Designing a minibinder against a cupin domain protein

The target, a cupin domain-containing protein from the Bacteroidota/Chlorobiota group, offers a chemically mixed site. Prolines and aromatic rings lie among charged side chains and exposed backbone, so a binder must cover the greasy patches without leaving polar groups stranded away from water. The starting design, an 86-residue minibinder, meets this surface with three strands.

Target sequence: MSKTAEYWINSLALKPHPEGGYYREVYRSEEELKQHSLPLRYAGDRAFATSIFFLLKNNQISAFHRIQSDETWHCYAGVTLELFVLQTDGSLAHLLLGSQVERGEYLQVTIPRQHWFAARLVEQQGYALLGCTVAPGFHFDDFELANRKELIDRYPKHAEIISALTYD

Starting binder sequence: MSLEEQLLEVVRELVEVKNDPDKDEEEIEELEEEFEELAEQLEEEGVEAQMAMMRNRSTGTIQGILNLYYPGRNKQIRITYPKEKQ

Predicted starting complex, target first:
């Protein structure tokens, strides 16, 4: 019998994430890159890398957001998750994260810095457990949650999926 | 009061307790348990509720977030307390 979302939330001590779902930071490098050694977009020092467990269940979403670093998502358990990435040319990339590689699912996907991206379960039922690694490491100053109206104004061709993956 | 309104009131109380310099850990635990009980009742109606806490950048104080996920409509609502500035 497969494990439940509640099993993972309790066993891994996951906490609610402000963007949606559950998480816990499990790694933050002790060493830091000083701001002057980082690209100008960073507002301060950054850890070399950070990594979290992340879990979505049922109708929960990871709402459209972006950060200043690349973020790699790793599939660990559960059902297929879909990722949507708004590209700089205005197109929408759509990727499936899961273990059925023969069906075109990816075990691992890297979202490039400064791209708006969102995720949900394909079937909106069950759960997906993932690892998310950010390098240079995550910092609150880099995080931006999308405003629905503003994001639709910038990507009007994708209004339907943006509405589905932002908060009202 | 609806279950959603009761959940929001618990979030408001939690925020106030967590921002109190003399915060009462027992009261925090009781409010977290109350949230879970109300959220379970709401889930029986098909609506998921999730509470999260974050520190407001500009004030340095704790904000509470209530996310509500409604089935079959692909609709989700986010309520923040205290309300965002501007």
């Amino acid at each position: 019998m497969s494990k439940t979302a509640e099993y993972w939330i309790n066993s891994l001590a996951l906490k609610p994430h402000p963007e949606g779902g559950y998480y816990r930071e499990v790694y933050r490098s002790e060493e830091e890159l000083k701001q002057h050694s980082l690209p100008l977009r960073y507002a301060g020092d950054r850890a070399f890398a950070t990594s979290i467990f992340f879990l979505l269940k049922n109708n929960q979403i990871s709402a459209f957001h972006r950060i200043q670093s690349d973020e790699t998502w790793h599939c660990y358990a559960g059902v297929t998750l879909e990722l949507f990435v708004l590209q700089t040319d205005g197109s929408l990339a759509h990727l499936l994260l899961g273990s059925q590689v023969e069906r075109g699912e990816y075990l691992q996907v890297t979202i490039p810095r400064q791209h708006w991206f969102a995720a949900r379960l394909v079937e909106q039922q069950g759960y997906a457990l993932l690892g998310c690694t950010v390098a240079p490491g995550f910092h609150f100053d880099d995080f931006e949650l999308a405003n629905r109206k503003e994001l639709i104004d910038r990507y009007p061709k994708h209004a339907e999926i943006i509405s589905a993956l932002t908060y009202d | 009061m609806s279950l959603e309104e009761q959940l929001l009131e618990v979030v408001r109380e939690l925020v106030e307790v967590k921002n109190d310099p003399d915060k009462d850990e027992e009261e925090i635990e009781e409010l977290e348990e109350e949230f879970e009980e109300l959220a379970e009742q709401l889930e029986e109606e098909g609506v998921e509720a999730q509470m999260a806490m974050m520190r407001n950048r500009s004030t340095g104080t704790i904000q509470g977030i209530l996310n509500l996920y409604y089935p079959g409509r692909n609709k989700q609502i986010r309520i923040t307390y205290p309300k965002e500035k501007q």

All structures and outcomes here are computed predictions, with no experiment behind them. Each trial alters the binder and is compared with the incumbent, the best design up to that point.

1. Q: Should the combination of Q50I, Y69R and N74L be avoided? A: Yes, predicted binding drops sharply. In the starting design, Gln50 on strand 1 rests on target Pro16 and hydrogen-bonds to the backbone of target Gly21. Binder Tyr69 on strand 2 lies against target Asn59, Gln60 and Tyr167, hydrogen-bonding to the last, while binder Asn74 on strand 3 touches target Ala164. The variant cannot be placed reliably, so its contacts are unknown and no single change can be blamed. The starting design remains the incumbent.

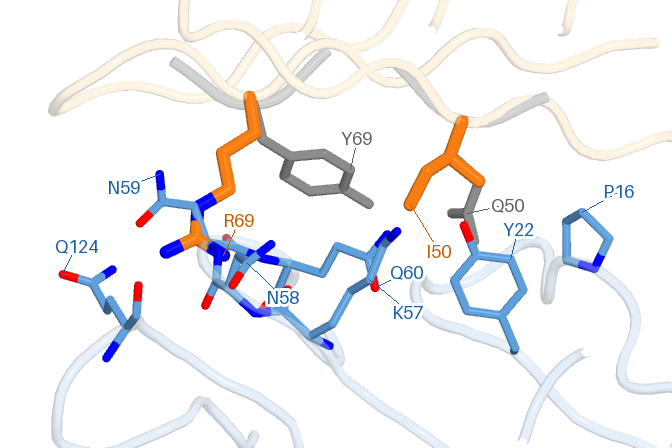
Y69R and Q50I overlaid on the earlier pose near target Pro16, Tyr22, Asn59 and Gln60, with old side chains gray, new ones orange and target residues blue. Only one of the repeated predictions is pictured each time, with dashes for its possible hydrogen bonds; the text follows the consensus of the predictions, so the two can differ.

2. Q: Is the variant with N74L alone predicted to be a stronger binder than the incumbent, or a weaker one? A: A much weaker one. Leucine is close to asparagine in size, but it puts a hydrocarbon in place of the amide beside target Ala164. No dependable pose emerges to show what goes wrong. This change is enough to upset the starting design, which leaves the other two changes in trial 1 unjudged. It is set aside.

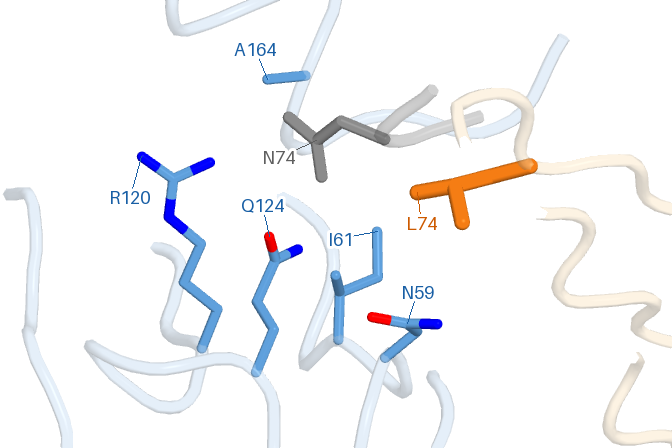
N74L overlaid on the earlier pose, with target Asn59, Ile61 and Ala164.

3. Q: Is the Q76D variant a predicted improvement over the incumbent? A: No, it is a large step backward. Binder Gln76 on strand 3 lies against target Ile61 and Tyr167, hydrogen-bonds to the backbone of target Ala164 and Thr166, and pairs its own backbone with that of target Asp168. Aspartate is shorter, has no side-chain hydrogen to donate and brings negative charge near Asp168. Any of these could matter, but the variant's placement is too uncertain to tell. Gln76 stays.

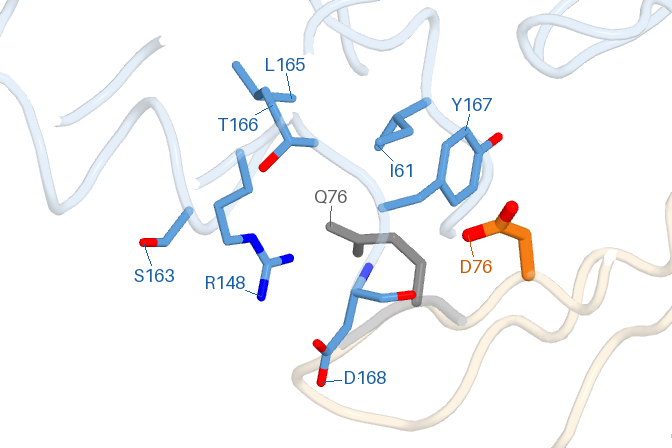
Q76D overlaid on the earlier pose, with target Ile61, Thr166, Tyr167 and Asp168.

4. Q: Evaluate the joint effect of I65W, N74L and R78K on affinity for the target. A: Predicted affinity increases, and the binder shifts its pose. On strand 2, Ile65 touches only target Pro18, whereas the broad ring of Trp65 also reaches target Phe140. Binder Leu74 leaves target Ala164 for Ile61 and Tyr167 and pairs its backbone with target Asp168. On strand 3, Arg78 hydrogen-bonds to the target's Pro18 backbone and touches its Leu145 and Tyr167, but Lys78 keeps no lasting contact.

Elsewhere, binder Gln50 trades its hydrogen bond to target Gly21 for one to Tyr22, and binder Ala52 gains target His17 and Pro18. Binder Arg57 leaves target Phe140, and binder Tyr69 leaves target Asn59. The credit cannot be divided, but the contrast with trial 2 suggests that the effect of Leu74 depends on its surroundings. All three changes enter the new incumbent.

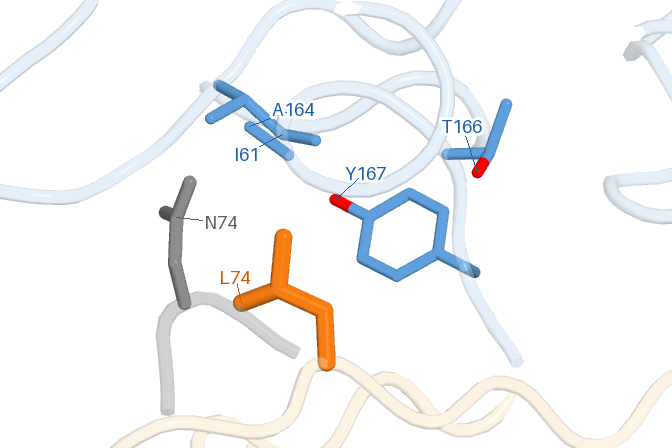
N74L with the old binder laid onto the new pose, beside target Ile61, Ala164, Thr166 and Tyr167.

5. Q: Assess whether R55M damages binding to the target. A: It does not; predicted binding improves. Binder position 55 on strand 1 only grazes target Phe140, whether it holds arginine or methionine, and neighbouring binder Asn56 loses a hydrogen bond to target Asp141. The contacts do not explain the gain. An uncharged side chain may simply suit the binder's own strand better. Met55 is carried forward.

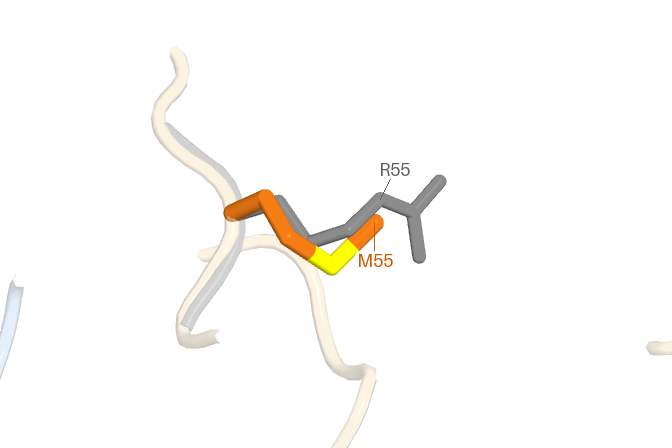
R55M, with no target residue close enough to be drawn.

6. Q: Should M54K, R57G and L74N together be avoided? A: Yes, predicted binding falls steeply. In the incumbent, Met54 on strand 1 nestles among target His17, Pro18, Phe138 and Phe140. Lys54 keeps only Phe140 and adds a hydrogen bond to target Tyr23. Binder Arg57, in a loop, forms a salt bridge with target Glu25 and lies against target His139 and the like-charged Arg28, all of which glycine gives up. Binder Asn74 retains the contacts of leucine and adds a hydrogen bond to the target's Ala164 backbone.

Other contacts rearrange too, including the loss of a hydrogen bond from binder Ser58 to target Asp141. Putting a charge among the rings and removing the salt bridge are plausible causes, though neither is isolated. None of the changes is kept.

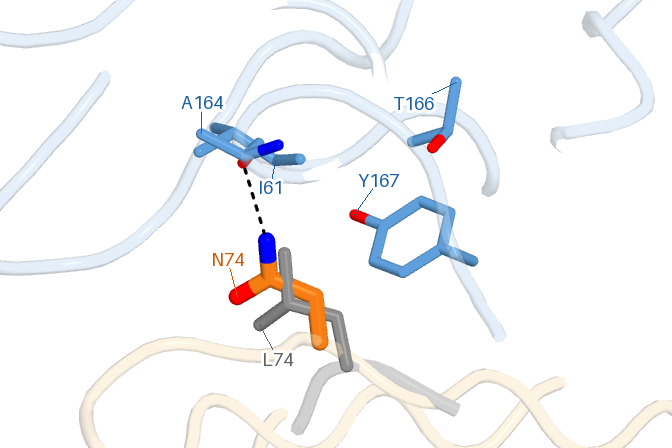
L74N beside target Ile61, Ala164, Thr166 and Tyr167.

7. Q: Which better describes the M54F variant in prediction, a stronger binder than the incumbent or a weaker one? A: A far weaker one, with no trustworthy pose. Phenylalanine preserves the nonpolar character of binder Met54, but its rigid ring may not fit where a flexible chain threads among target His17, Pro18, Phe138 and Phe140. Together with the lysine variant, this suggests a need for both pliability and hydrophobicity. Met54 stays.

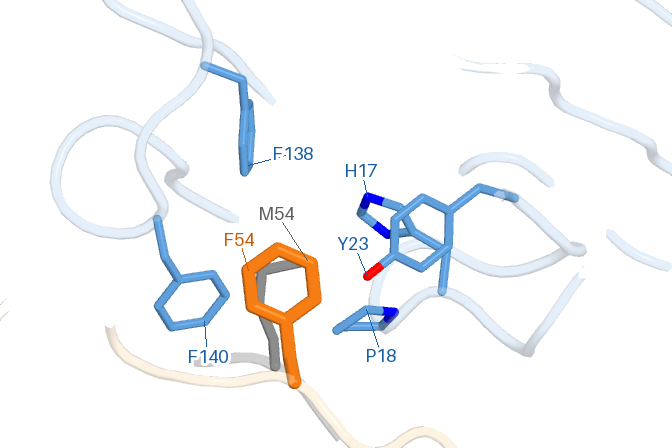
M54F among target His17, Pro18, Tyr23, Phe138 and Phe140.

8. Q: Is the Q63R variant expected to improve on the incumbent? A: No, it is a major setback. Binder Gln63 on strand 2 rests against target Phe140. Arginine can stack on aromatic rings, but its extra length and charge may be hard to accommodate here. That remains a guess, since the variant has no reliable placement. Gln63 is retained.

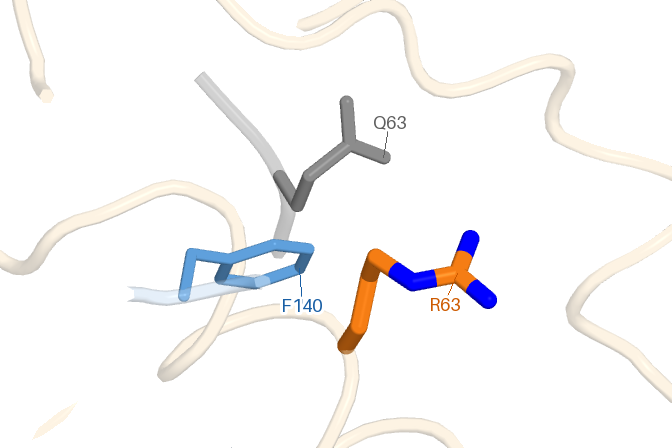
Q63R overlaid on the earlier pose, next to target Phe140.

9. Q: Evaluate the effect of W65Y on affinity. A: Predicted affinity decreases greatly. Binder Tyr65 touches target Pro18 and Phe140 just as tryptophan does, so a change of partners cannot account for the loss. The larger indole probably covers this nonpolar patch more fully than a single ring tipped with a hydroxyl. The incumbent keeps Trp65.

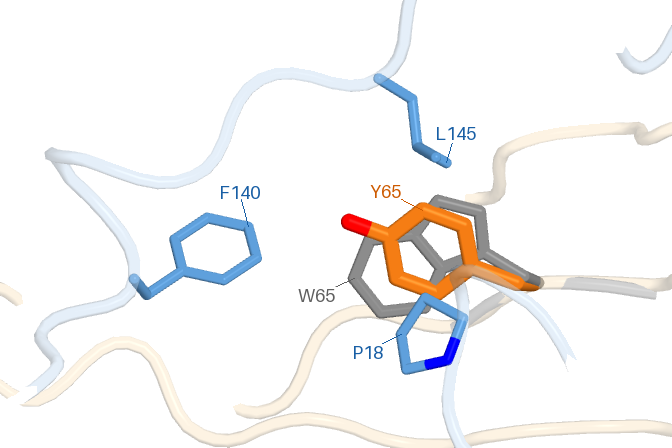
W65Y beside target Pro18, Phe140 and Leu145.

10. Q: Assess whether K75V damages binding. A: It does; predicted binding suffers. Lysine and valine at this strand 3 position both only brush target Tyr167 and Asp168. Farther off, binder Glu48 loses its hydrogen bond to target Gln60, and binder Asn67 loses its bond to the target's Pro18 backbone. The effect may be indirect, or a positive charge near Asp168 may help at a distance. Lys75 stays.

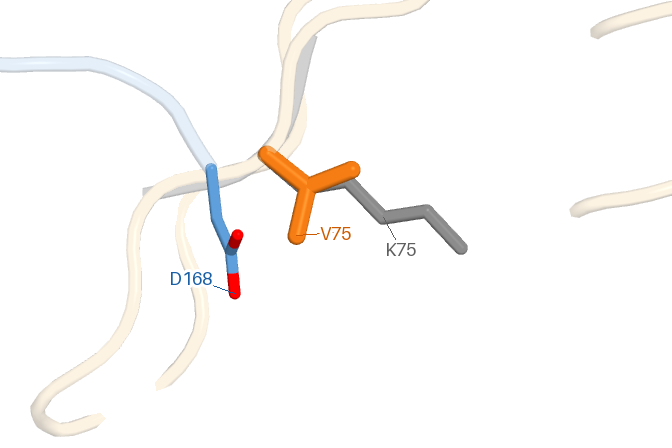
K75V near target Asp168.

11. Q: Should K75R be avoided? A: Not necessarily; it is predicted to be about neutral. Binder Arg75 makes the same glancing contact with target Tyr167 and Asp168, consistent with this position preferring a long, positive side chain. The hydrogen bond from binder Glu48 to target Gln60 disappears again, so its loss is unlikely to explain trial 10. With nothing gained, the incumbent stands.

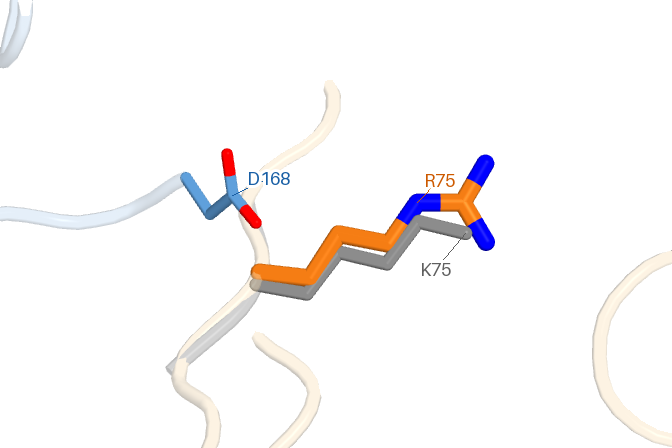
K75R near target Asp168.

12. Q: Is the E48T variant modelled as a stronger binder than the incumbent, or a weaker one? A: A much weaker one, which finds no settled pose. Binder Glu48 on strand 1 hydrogen-bonds to target Gln60, yet trial 11 shows that this bond can go at little cost. Threonine also removes a negative charge and introduces a short, branched side chain, either of which might matter more. Glu48 is kept.

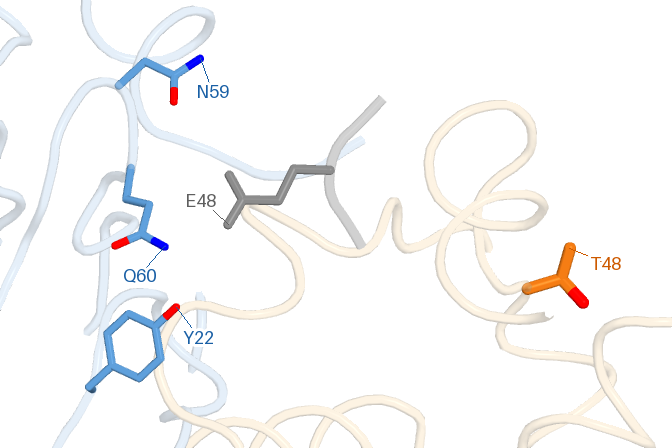
E48T overlaid on the earlier pose, with target Tyr22, Asn59 and Gln60.

13. Q: Is the Y69R variant an improvement over the incumbent? A: Yes, a predicted improvement. Binder Tyr69 lies against target Tyr167 and hydrogen-bonds to it. Arg69 instead rests on target Asn59 and bonds to its backbone, a natural role for a long hydrogen-bond donor and a plausible source of the gain. The variant prevails despite losing the bond from binder Glu48 to target Gln60 and a salt bridge from binder Arg73 to target Asp168. Y69R is also part of trial 1, a reminder that a losing combination says little about each member. Arg69 joins the incumbent.

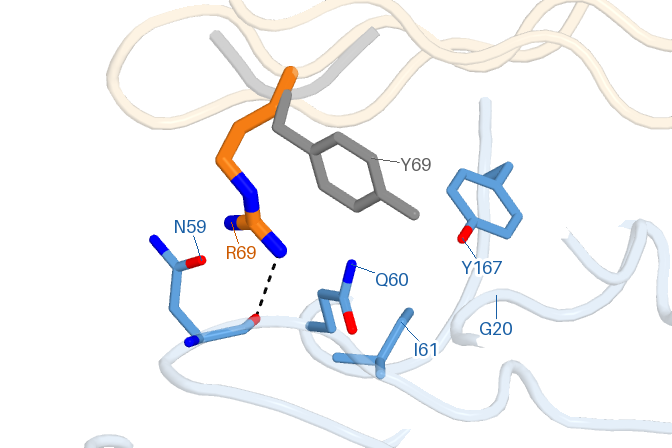
Y69R beside target Gly20, Asn59, Gln60, Ile61 and Tyr167.

14. Q: Evaluate the effect of N56W on affinity. A: Predicted affinity decreases sharply, and the pose becomes uncertain. Binder Asn56 on strand 1 touches target Phe140, which binder Met54, Gln63 and Trp65 also contact. There may be no room for another bulky ring. Asn56 stays.

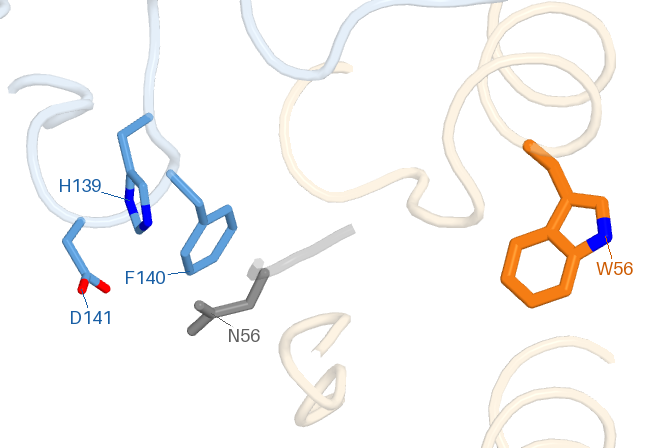
N56W overlaid on the earlier pose, with target His139, Phe140 and Asp141.

15. Q: Assess whether E48V damages binding. A: It does; predicted binding suffers badly, with no credible pose. Binder Glu48 now only skims target Asn59, so direct contacts do not explain the result. Valine, like threonine, is uncharged and branched next to the backbone, which suggests that the charge or shape of glutamate matters. The change is discarded.

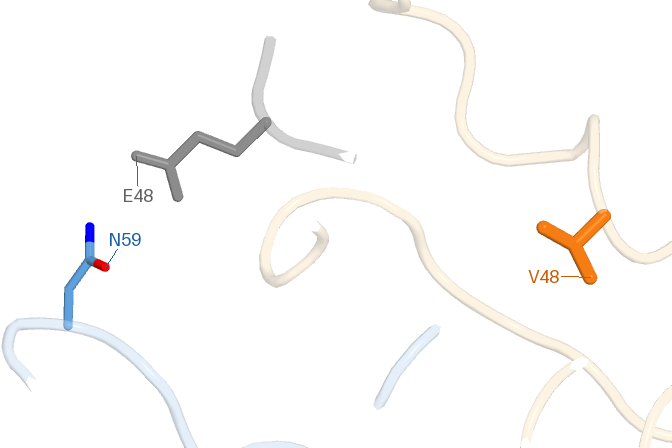
E48V overlaid on the earlier pose, near target Asn59.

The best design overall comes from trial 13 and carries R55M, I65W, Y69R, N74L and R78K. It is predicted to bind far better than the starting design, and its interface is modelled with confidence.

Final binder sequence: MSLEEQLLEVVRELVEVKNDPDKDEEEIEELEEEFEELAEQLEEEGVEAQMAMMMNRSTGTIQGWLNLRYPGRLKQIKITYPKEKQ

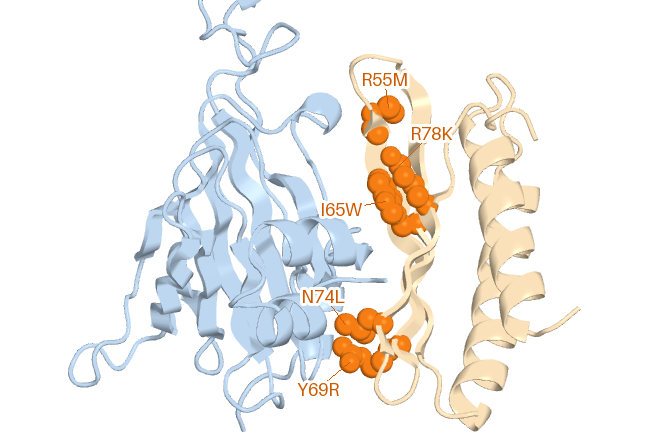
The whole final complex, with the target pale blue, the binder pale orange and side chains that differ from the start as orange spheres.

The predictions favor close nonpolar cover of target Pro18 and Phe140, using a flexible methionine at binder position 54 and a broad tryptophan at 65. Modest, neutral amides at binder 56 and 63 flank Phe140, while binder Ala52 sits against target Pro16, His17 and Pro18. Along strand 3, binder Leu74 and Gln76 lie on target Tyr167 and pair their backbones with target Asp168, although leucine is supported only in the shifted pose.

Around this core, the predictions favor arginine at binder 69 to reach the target's Asn59 backbone. The best model also links binder Gln50 to target Tyr22, binder Arg57 to target Glu25, binder Ser58 to target His139 and Asp141, and binder Asn67 and Gln76 to the target's Pro18 backbone, though none of these links is tested alone. At the binder's margins, the predictions prefer glutamate at 48, methionine over arginine at 55, and lysine or arginine at 75. They disfavor added bulk at 54, 56 or 63, a smaller ring at 65, short branched residues at 48 or 75 and, at least in the starting pose, aspartate at 76.